Client: The target is an Fe2OG dioxygenase domain-containing protein from the DPANN group.

Target sequence: METGKKMKFINQKYVSNKDKLNNQFKSAKPFPYLVLNDFFITLDKVKKELLKEKFTAYNSDLFQFSQTVDMQNTKNKTLKEFHGFFSSKVFIKFVSEITGKKLNSIDMSGFIYRDTDYLLPHDDRLEGRKIAYIINFSDLSAKDGGKLQLFKNKKVVKSIVPKFNSFVIFEVSKDSLHQVEEIKSNKNRITLAGWFHAN

Starting nanobody, numbered sequentially: QVQLVESGGALVQPGGSLRLSCAASGFSLSYAYVRWYRQAPGKEREWVAGMFMTHNIPSYEDSVKGRFTISRDDARNTVYLQMNSLKPEDTAVYYCNVKTEDEYWGQGTQVTVSS

The two are predicted to dock like this:
């Protein structure tokens, strides 16, 4: 029996097991998160089009990376369609169910981390911001750097290596300290990332 | 079309407080890198504080840490610099700088800390 909802962009195995995903999310340490591999059905075309966008470099002692404008404002047809799906009530409801959060909207930007780029520890907190997400468009190895690193008590206790077509989500809270490890190779860390909001 | 307007500069006594505003029109600050710089007469412009709006990450030059706080109001498209425990050496023209796809500067607001 089908639920009557079309989730045409995501791997069907995730649509049919939301209670299991919610339990995994809630029980994850050091704070609630999920890593959902092979999550989207077709991401290669999205990657190709994302790389055509303008990435503006940002540098400080706390971060170094490049970022696009919000995909809400993209003129690219493929990216508009993907953003339209990702921001749809159907998809946001799916994420609400697997996280147990009441979510209404998203933002979405492209990011590139090149050799020596990084993002030092932070927790993402801002009013209304409930769930952080990362869509990975790169395959890196542990030696390449660029891991998403999760903290407990100011120590890294979990590292997540970027894997093409993985969807990473985690709770935003005072406990959600995390970073992007410095890139240590000529491979780029390419993502669409942002937040799900309650309002 | 595109405009940054700083406001809130004034004459205050040492130990006093001021709140500077940087309001943008014609573009959104929500995913920008907003910075405050200052320039005293005869000196080079120096960085004071920044807010990377995307991740909500504030940063401060060492001499102002604990005294200055940067904050945001996305609905008003405005960033603030709260300056407490002001010292004579904080006297300067304060400039808002915003980096997005382009880089913008305001015209500055004068802060004078003097008895």
């Amino acid at each position: 029996m089908e639920t009557g909802k079309k989730m045409k962009f995501i791997n069907q195995k995730y649509v049919s097991n939301k209670d299991k995903l919610n339990n995994q999310f809630k029980s994850a340490k050091p704070f609630p998160y999920l890593v959902l591999n092979d999550f989207f059905i077709t991401l290669d075309k999205v990657k190709k089009e994302l790389l055509k966008e303008k990435f503006t470099a940002y540098n400080s002692d706390l971060f170094q990376f490049s970022q696009t404008v919000d995909m809400q404002n993209t003129k690219n047809k493929t990216l508009k369609e993907f953003h339209g799906f990702f921001s749809s009530k159907v998809f946001i409801k799916f994420v609400s169910e697997i996280t147990g959060k009441k979510l209404n909207s998203i933002d979405m930007s492209g990011f590139i981390y090149r050799d020596t780029d990084y993002l030092l520890p932070h927790d993402d907190r801002l009013e209304g911001r409930k769930i952080a997400y990362i869509i990975n468009f790169s395959d890196l190895s542990a030696k390449d750097g660029g891991k998403l690193q999760l903290f407990k008590n100011k120590k890294v206790v979990k590292s997540i290596v970027p894997k093409f077509n993985s969807f990473v989500i985690f709770e935003v809270s005072k406990d959600s300290l995390h970073q992007v490890e410095e890139i240590k190779s000529n491979k780029n860390r390419i993502t669409l990332a942002g937040w799900f909001h309650a309002n | 079309q595109v405009q940054l307007v700083e406001s809130g500069g004034a004459l205050v006594q040492p130990g006093g407080s001021l709140r500077l505003s940087c309001a943008a029109s014609g573009f959104s600050l929500s995913y920008a890198y907003v910075r405050w710089y200052r320039q005293a007469p005869g000196k080079e412009r120096e960085w004071v504080a920044g807010m990377f709006m995307t991740h909500n990450i504030p940063s401060y030059e060492d001499s102002v840490k604990g005294r200055f706080t940067i904050s945001r109001d996305d609905a008003r498209n405005t960033v603030y610099l709260q300056m407490n425990s002001l010292k004579p050496e904080d006297t300067a023209v304060y400039y808002c700088n915003v980096k997005t796809e382009d880089e913008y500067w305001g015209q500055g607001t004068q802060v004078t800390v003097s008895s």

Consultant: Every structure and binding outcome here comes from prediction, not measurement.

Client: The binder's Thr100, in CDR3, only grazes target Thr56 and Tyr58. What is the expected effect of Thr100Leu?

Consultant: It is expected to diminish binding, so the starting design remains our template. Leu100 and binder Lys99 gain backbone hydrogen bonds along that target strand, but binder Tyr31 loses its backbone bond to target Gln67. Gains on one side may come at the other's expense.

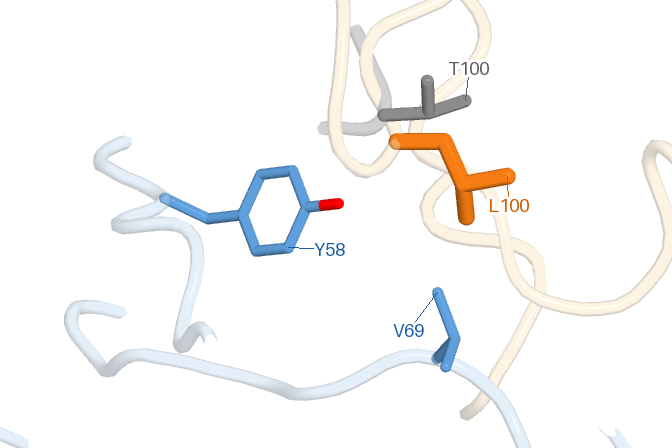
Thr100Leu near target Tyr58 and Val69, with the old side chain gray, the new one orange and target residues blue. Throughout, dashed lines are the polar contacts of just the one model drawn; the text follows the consensus of the predictions, so the two can differ.

Client: In CDR2, Phe52 rests against target Tyr58, Phe63 and Phe65, and Ile57 against target His122. Binder Thr54 hydrogen-bonds to target Gln67 and, through its backbone, Arg129, while touching Phe111 and Trp195. How does Phe52Ser/Thr54Ile/Ile57Leu affect recognition?

Consultant: Predicted recognition suffers badly, with no reliable binding arrangement. Serine probably leaves a gap among the aromatic rings, and isoleucine lacks threonine's hydroxyl, but the mutations can't be judged separately.

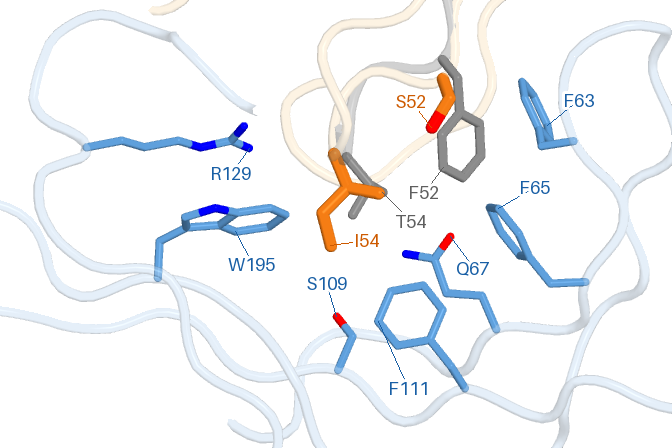
Thr54Ile and Phe52Ser with target Phe63, Phe65, Gln67 and Trp195.

Client: Would Phe52Tyr/Thr54Asn/Thr100Met, at those two CDR2 anchors and the lightly engaged CDR3 position, hurt binding?

Consultant: Yes, it's predicted to hurt severely, leaving the complex uncertain. Both CDR2 mutations bring extra polarity to an aromatic surface, which may be costly.

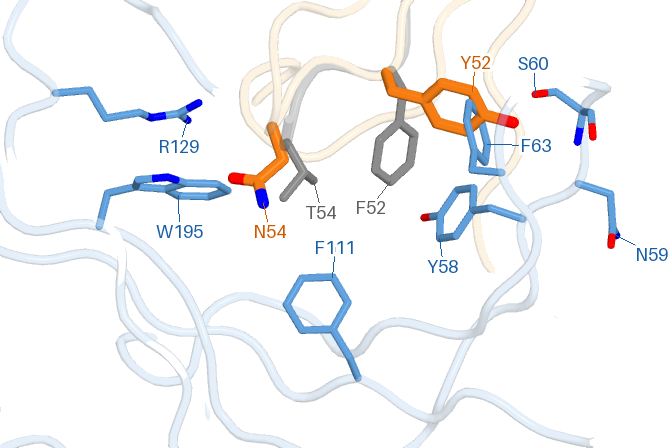
Thr54Asn and Phe52Tyr, overlaid on the template's pose, near target Tyr58, Phe63 and Trp195.

Client: Binder Asn56 hydrogen-bonds to target Arg125's backbone, binder Ser59 brushes target Leu62, and CDR3's Glu101 lies against target Lys54 and Val69. Does Asn56Gln/Ser59Glu/Glu101Gln give better affinity than the template?

Consultant: No, far poorer predicted affinity, and no dependable placement. The longer Gln56 might misplace a hydrogen bond, Glu59 puts charge beside a leucine, and Gln101 removes charge near a lysine. Any could contribute.

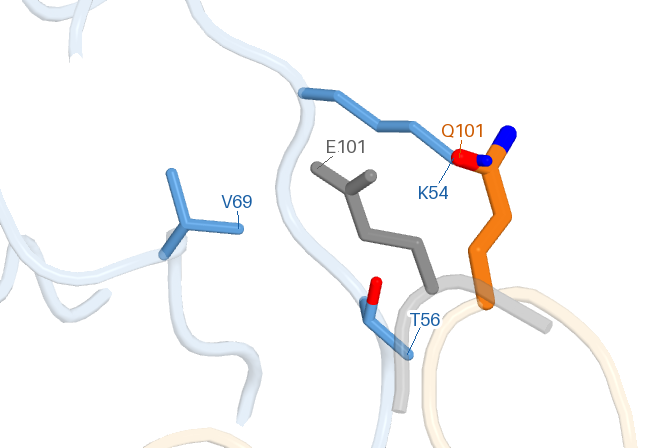
Glu101Gln, overlaid on the template's pose, near target Lys54, Thr56 and Val69.

Client: Which direction does affinity move with Ile57Arg, at the binder's contact with target His122?

Consultant: Sharply downward in the prediction, which finds no convincing complex. A long, charged side chain probably fits poorly where compact isoleucine sits against the histidine ring.

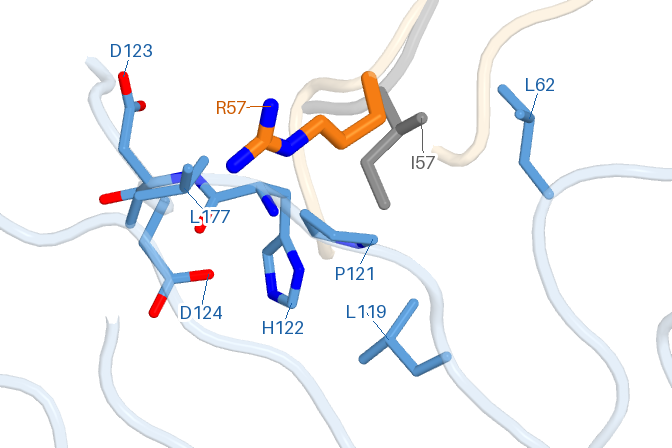
Ile57Arg, overlaid on the template's pose, near target Leu62, His122 and Asp124.

Client: Phe52Ser/Ser59Ala/Thr100Phe changes the binder's contact with the three aromatic rings and two marginal positions. Is it a weaker or stronger partner?

Consultant: Much weaker, it appears, with no trustworthy modelled arrangement. Both variants containing Ser52 fare badly, consistent with lost hydrophobic packing, though neither isolates it.

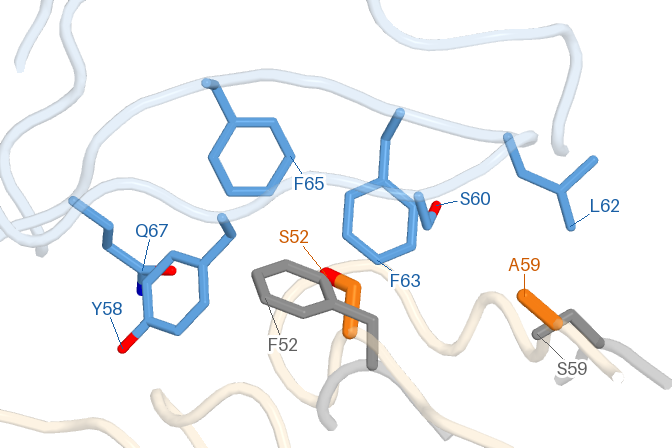
Phe52Ser and Ser59Ala with target Tyr58, Leu62, Phe63 and Phe65.

Client: What should I expect from Phe52Tyr alone, against target Tyr58, Phe63 and Phe65?

Consultant: Greatly diminished binding is expected, and the binder's position becomes uncertain. One added hydroxyl is enough, suggesting that this cluster lacks room or a partner for it. That could also account for the earlier variant containing Tyr52.

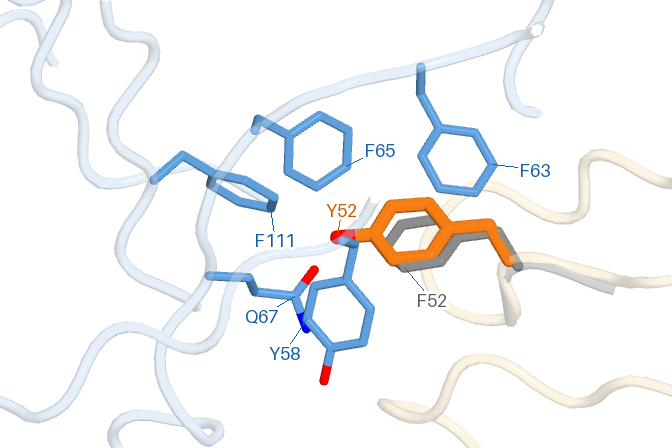
Phe52Tyr, overlaid on the template's pose, among target Tyr58, Phe63 and Phe65.

Client: CDR1's Tyr31 touches target Asp107 and makes that backbone bond to Gln67. How does Tyr31Phe affect recognition?

Consultant: Modelled recognition suffers greatly, and no credible complex emerges. A polar tip may matter beside the aspartate, but the contacts don't explain so large a loss.

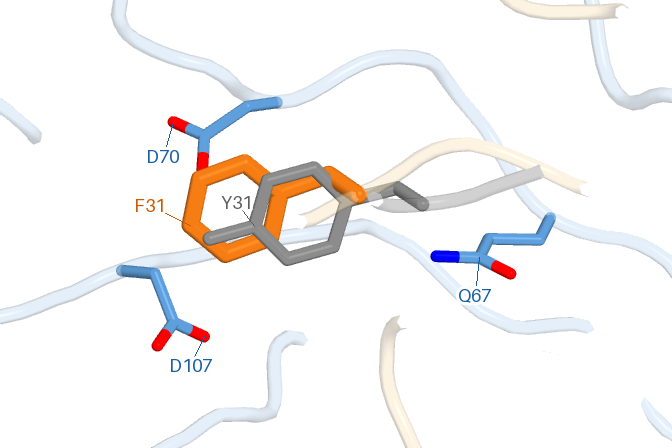
Tyr31Phe with target Gln67, Asp70 and Asp107.

Client: Would Ile57Leu/Thr100Asp/Glu101Asn hurt? The original residues meet target His122, the Thr56 and Tyr58 strand, and Lys54 and Val69, respectively.

Consultant: Yes, it's predicted to hurt badly, with the docking unresolved. Altered branching at binder position 57 or the relocated CDR3 charge could be responsible.

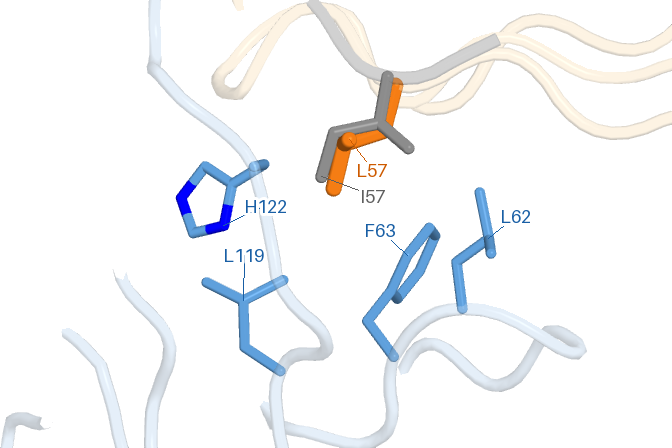
Ile57Leu with target Leu62, Phe63, Leu119 and His122.

Client: Does Tyr31Leu, at the contact with target Gln67 and Asp107, improve affinity?

Consultant: No, predicted affinity is poorer, though the drop is smaller than with phenylalanine. Leu31 touches target Asp70 and loses both original contacts, while CDR3 gains backbone bonds to target Thr56 and Tyr58. A purely hydrophobic side chain seems ill suited to this acidic patch.

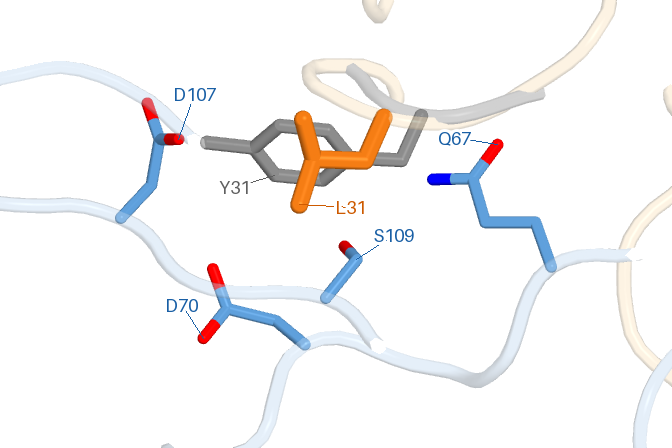
Tyr31Leu with target Gln67, Asp70, Asp107 and Ser109.

Client: Binder Glu101 leans on target Lys54 and Val69. Which way does affinity move with Glu101Pro?

Consultant: Steeply downward, by prediction, with no well-defined complex. Proline removes the charge and restricts the backbone, possibly distorting CDR3 beside the target strand.

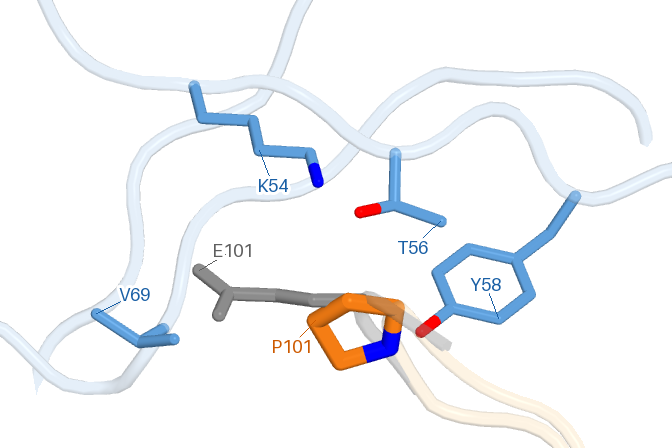
Glu101Pro with target Lys54, Thr56, Tyr58 and Val69.

Client: Is Phe52Met, again facing target Tyr58, Phe63 and Phe65, a weaker or stronger partner?

Consultant: Stronger, the prediction indicates, and it becomes the template. Met52 keeps all three contacts, while binder Lys99 adds contact with target Thr56 and a backbone bond to Tyr58. Methionine is hydrophobic but flexible, so it may fit among the rings while letting CDR3 settle closer.

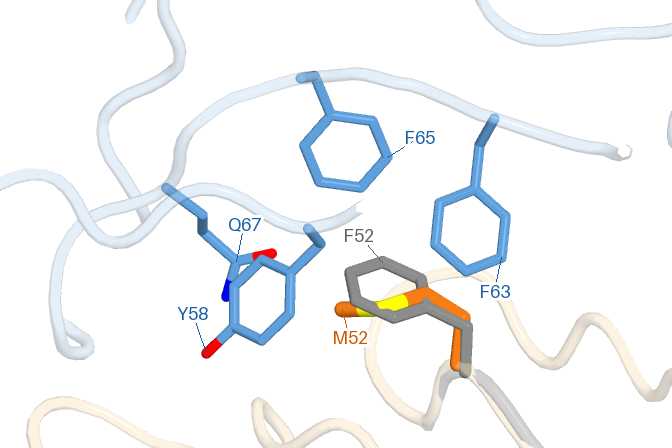
Phe52Met with target Tyr58, Phe63, Phe65 and Gln67.

Client: In this template, binder Ser59 sits against target Leu62. What is the expected effect of Ser59Val?

Consultant: Essentially none is expected, so the template keeps serine. Val59 touches target Ser60, Leu62 and Phe63, and binder Ile57 also reaches Phe63, but binder Lys99 loses its hydrogen bond to target Ala57's backbone. The gains and loss may cancel.

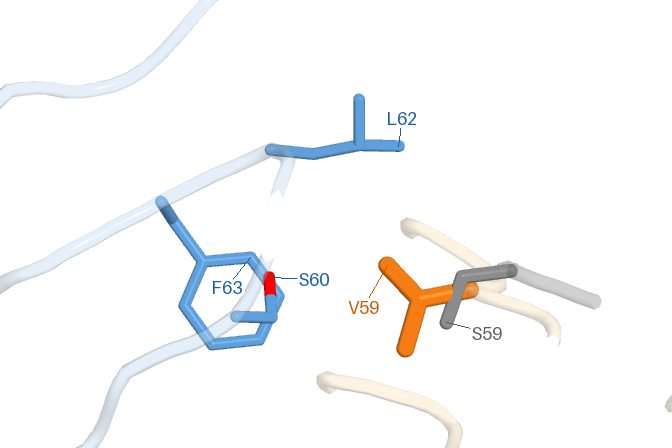
Ser59Val with target Ser60, Leu62 and Phe63.

Client: CDR1's Tyr33 nestles against target Tyr58 and Phe63. How does Tyr33Asn affect recognition?

Consultant: Predicted recognition suffers severely, and the binder can't be placed with confidence. A small amide probably cannot replace the broad ring against two aromatic neighbours.

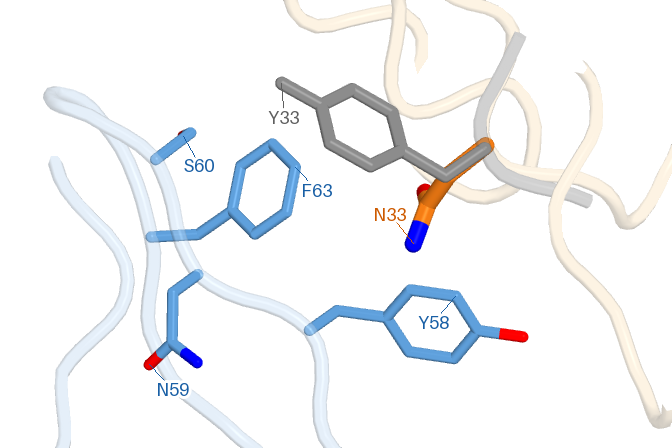
Tyr33Asn with target Tyr58, Asn59, Ser60 and Phe63.

Client: Binder Tyr31 now touches target Val69 and retains its Gln67 bond. Would Tyr31Gly/Tyr33Gln/Asn56Ser hurt, given also Tyr33's aromatic contacts and Asn56's bond to target Arg125?

Consultant: Yes, it's predicted to hurt greatly, leaving no reliable arrangement. CDR1 loses two rings, and serine may be too short to reach the target backbone. Their individual shares are unknown.

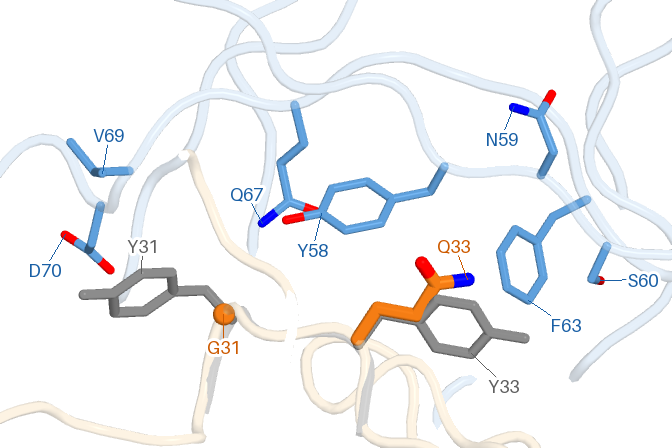
Tyr31Gly and Tyr33Gln, overlaid on the template's pose, near target Tyr58, Phe63, Gln67 and Val69.

Client: CDR2's His55 sits among target Phe65, Phe111, Leu119, His122 and Trp195. Binder Tyr31 meets target Gln67 and Val69, and binder Thr100 skims target Thr56 and Tyr58. Does Tyr31Lys/His55Phe/Thr100Leu give better affinity than the template?

Consultant: Yes, better predicted affinity, and all three are carried forward. Lys31 keeps the backbone bond to target Gln67, forms salt bridges with Asp70 and Asp107, and hydrogen-bonds to Ser109. Phe55 keeps histidine's five neighbours and plausibly suits that largely hydrophobic pocket better. Leu100 makes little contact, and binder Lys99 loses the extra contacts it gained with Met52. Charge pairing and pocket fit are likely explanations, but neither is isolated, and Thr100Leu alone is unfavorable in the starting design.

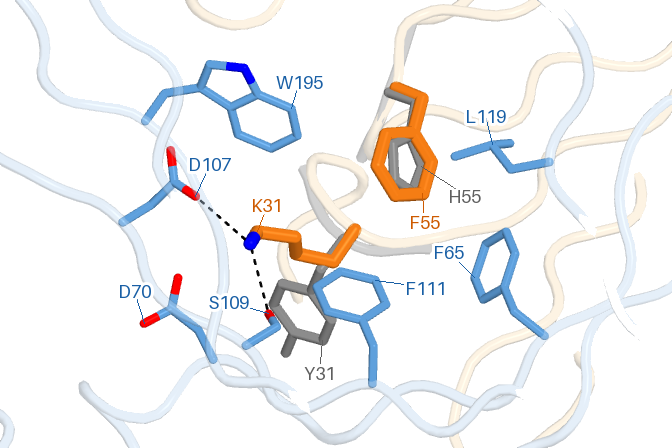
His55Phe and Tyr31Lys with target Phe65, Asp70, Asp107, Phe111 and Trp195.

Client: Which design is best overall?

Consultant: Tyr31Lys/Phe52Met/His55Phe/Thr100Leu, which is predicted to bind far better than the starting nanobody, with a confidently modelled interface.

Its sequence: QVQLVESGGALVQPGGSLRLSCAASGFSLSKAYVRWYRQAPGKEREWVAGMMMTFNIPSYEDSVKGRFTISRDDARNTVYLQMNSLKPEDTAVYYCNVKLEDEYWGQGTQVTVSS

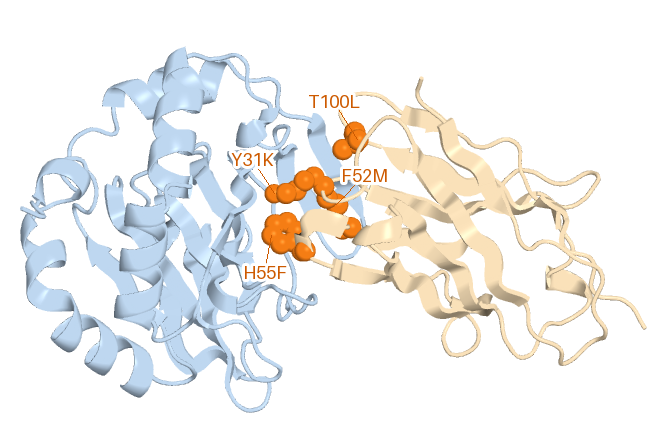
The final complex, with the target pale blue, the binder pale orange and the mutated side chains as orange spheres.

Client: What does this target want from a binder?

Consultant: The predictions favor hydrophobic side chains against its aromatic surfaces: tyrosine at binder position 33, flexible methionine at 52, a ring at 55, with phenylalanine in the best design, and isoleucine at 57. Near target Asp70 and Asp107, they favor a polar tip at binder position 31, apparently best a positive one.

The best design also keeps hydrogen bonds from binder Thr54, Asn56 and Lys99, along with Glu101's contacts and framework Arg72 against target Leu126. These are less well explored, and Lys99 and Arg72 are never varied. Binder position 59 tolerates valine, and leucine at 100 has no demonstrated benefit.

The predictions argue against tyrosine or probably serine at 52, a small polar residue at 33, arginine at 57, proline at 101, and phenylalanine or leucine at 31.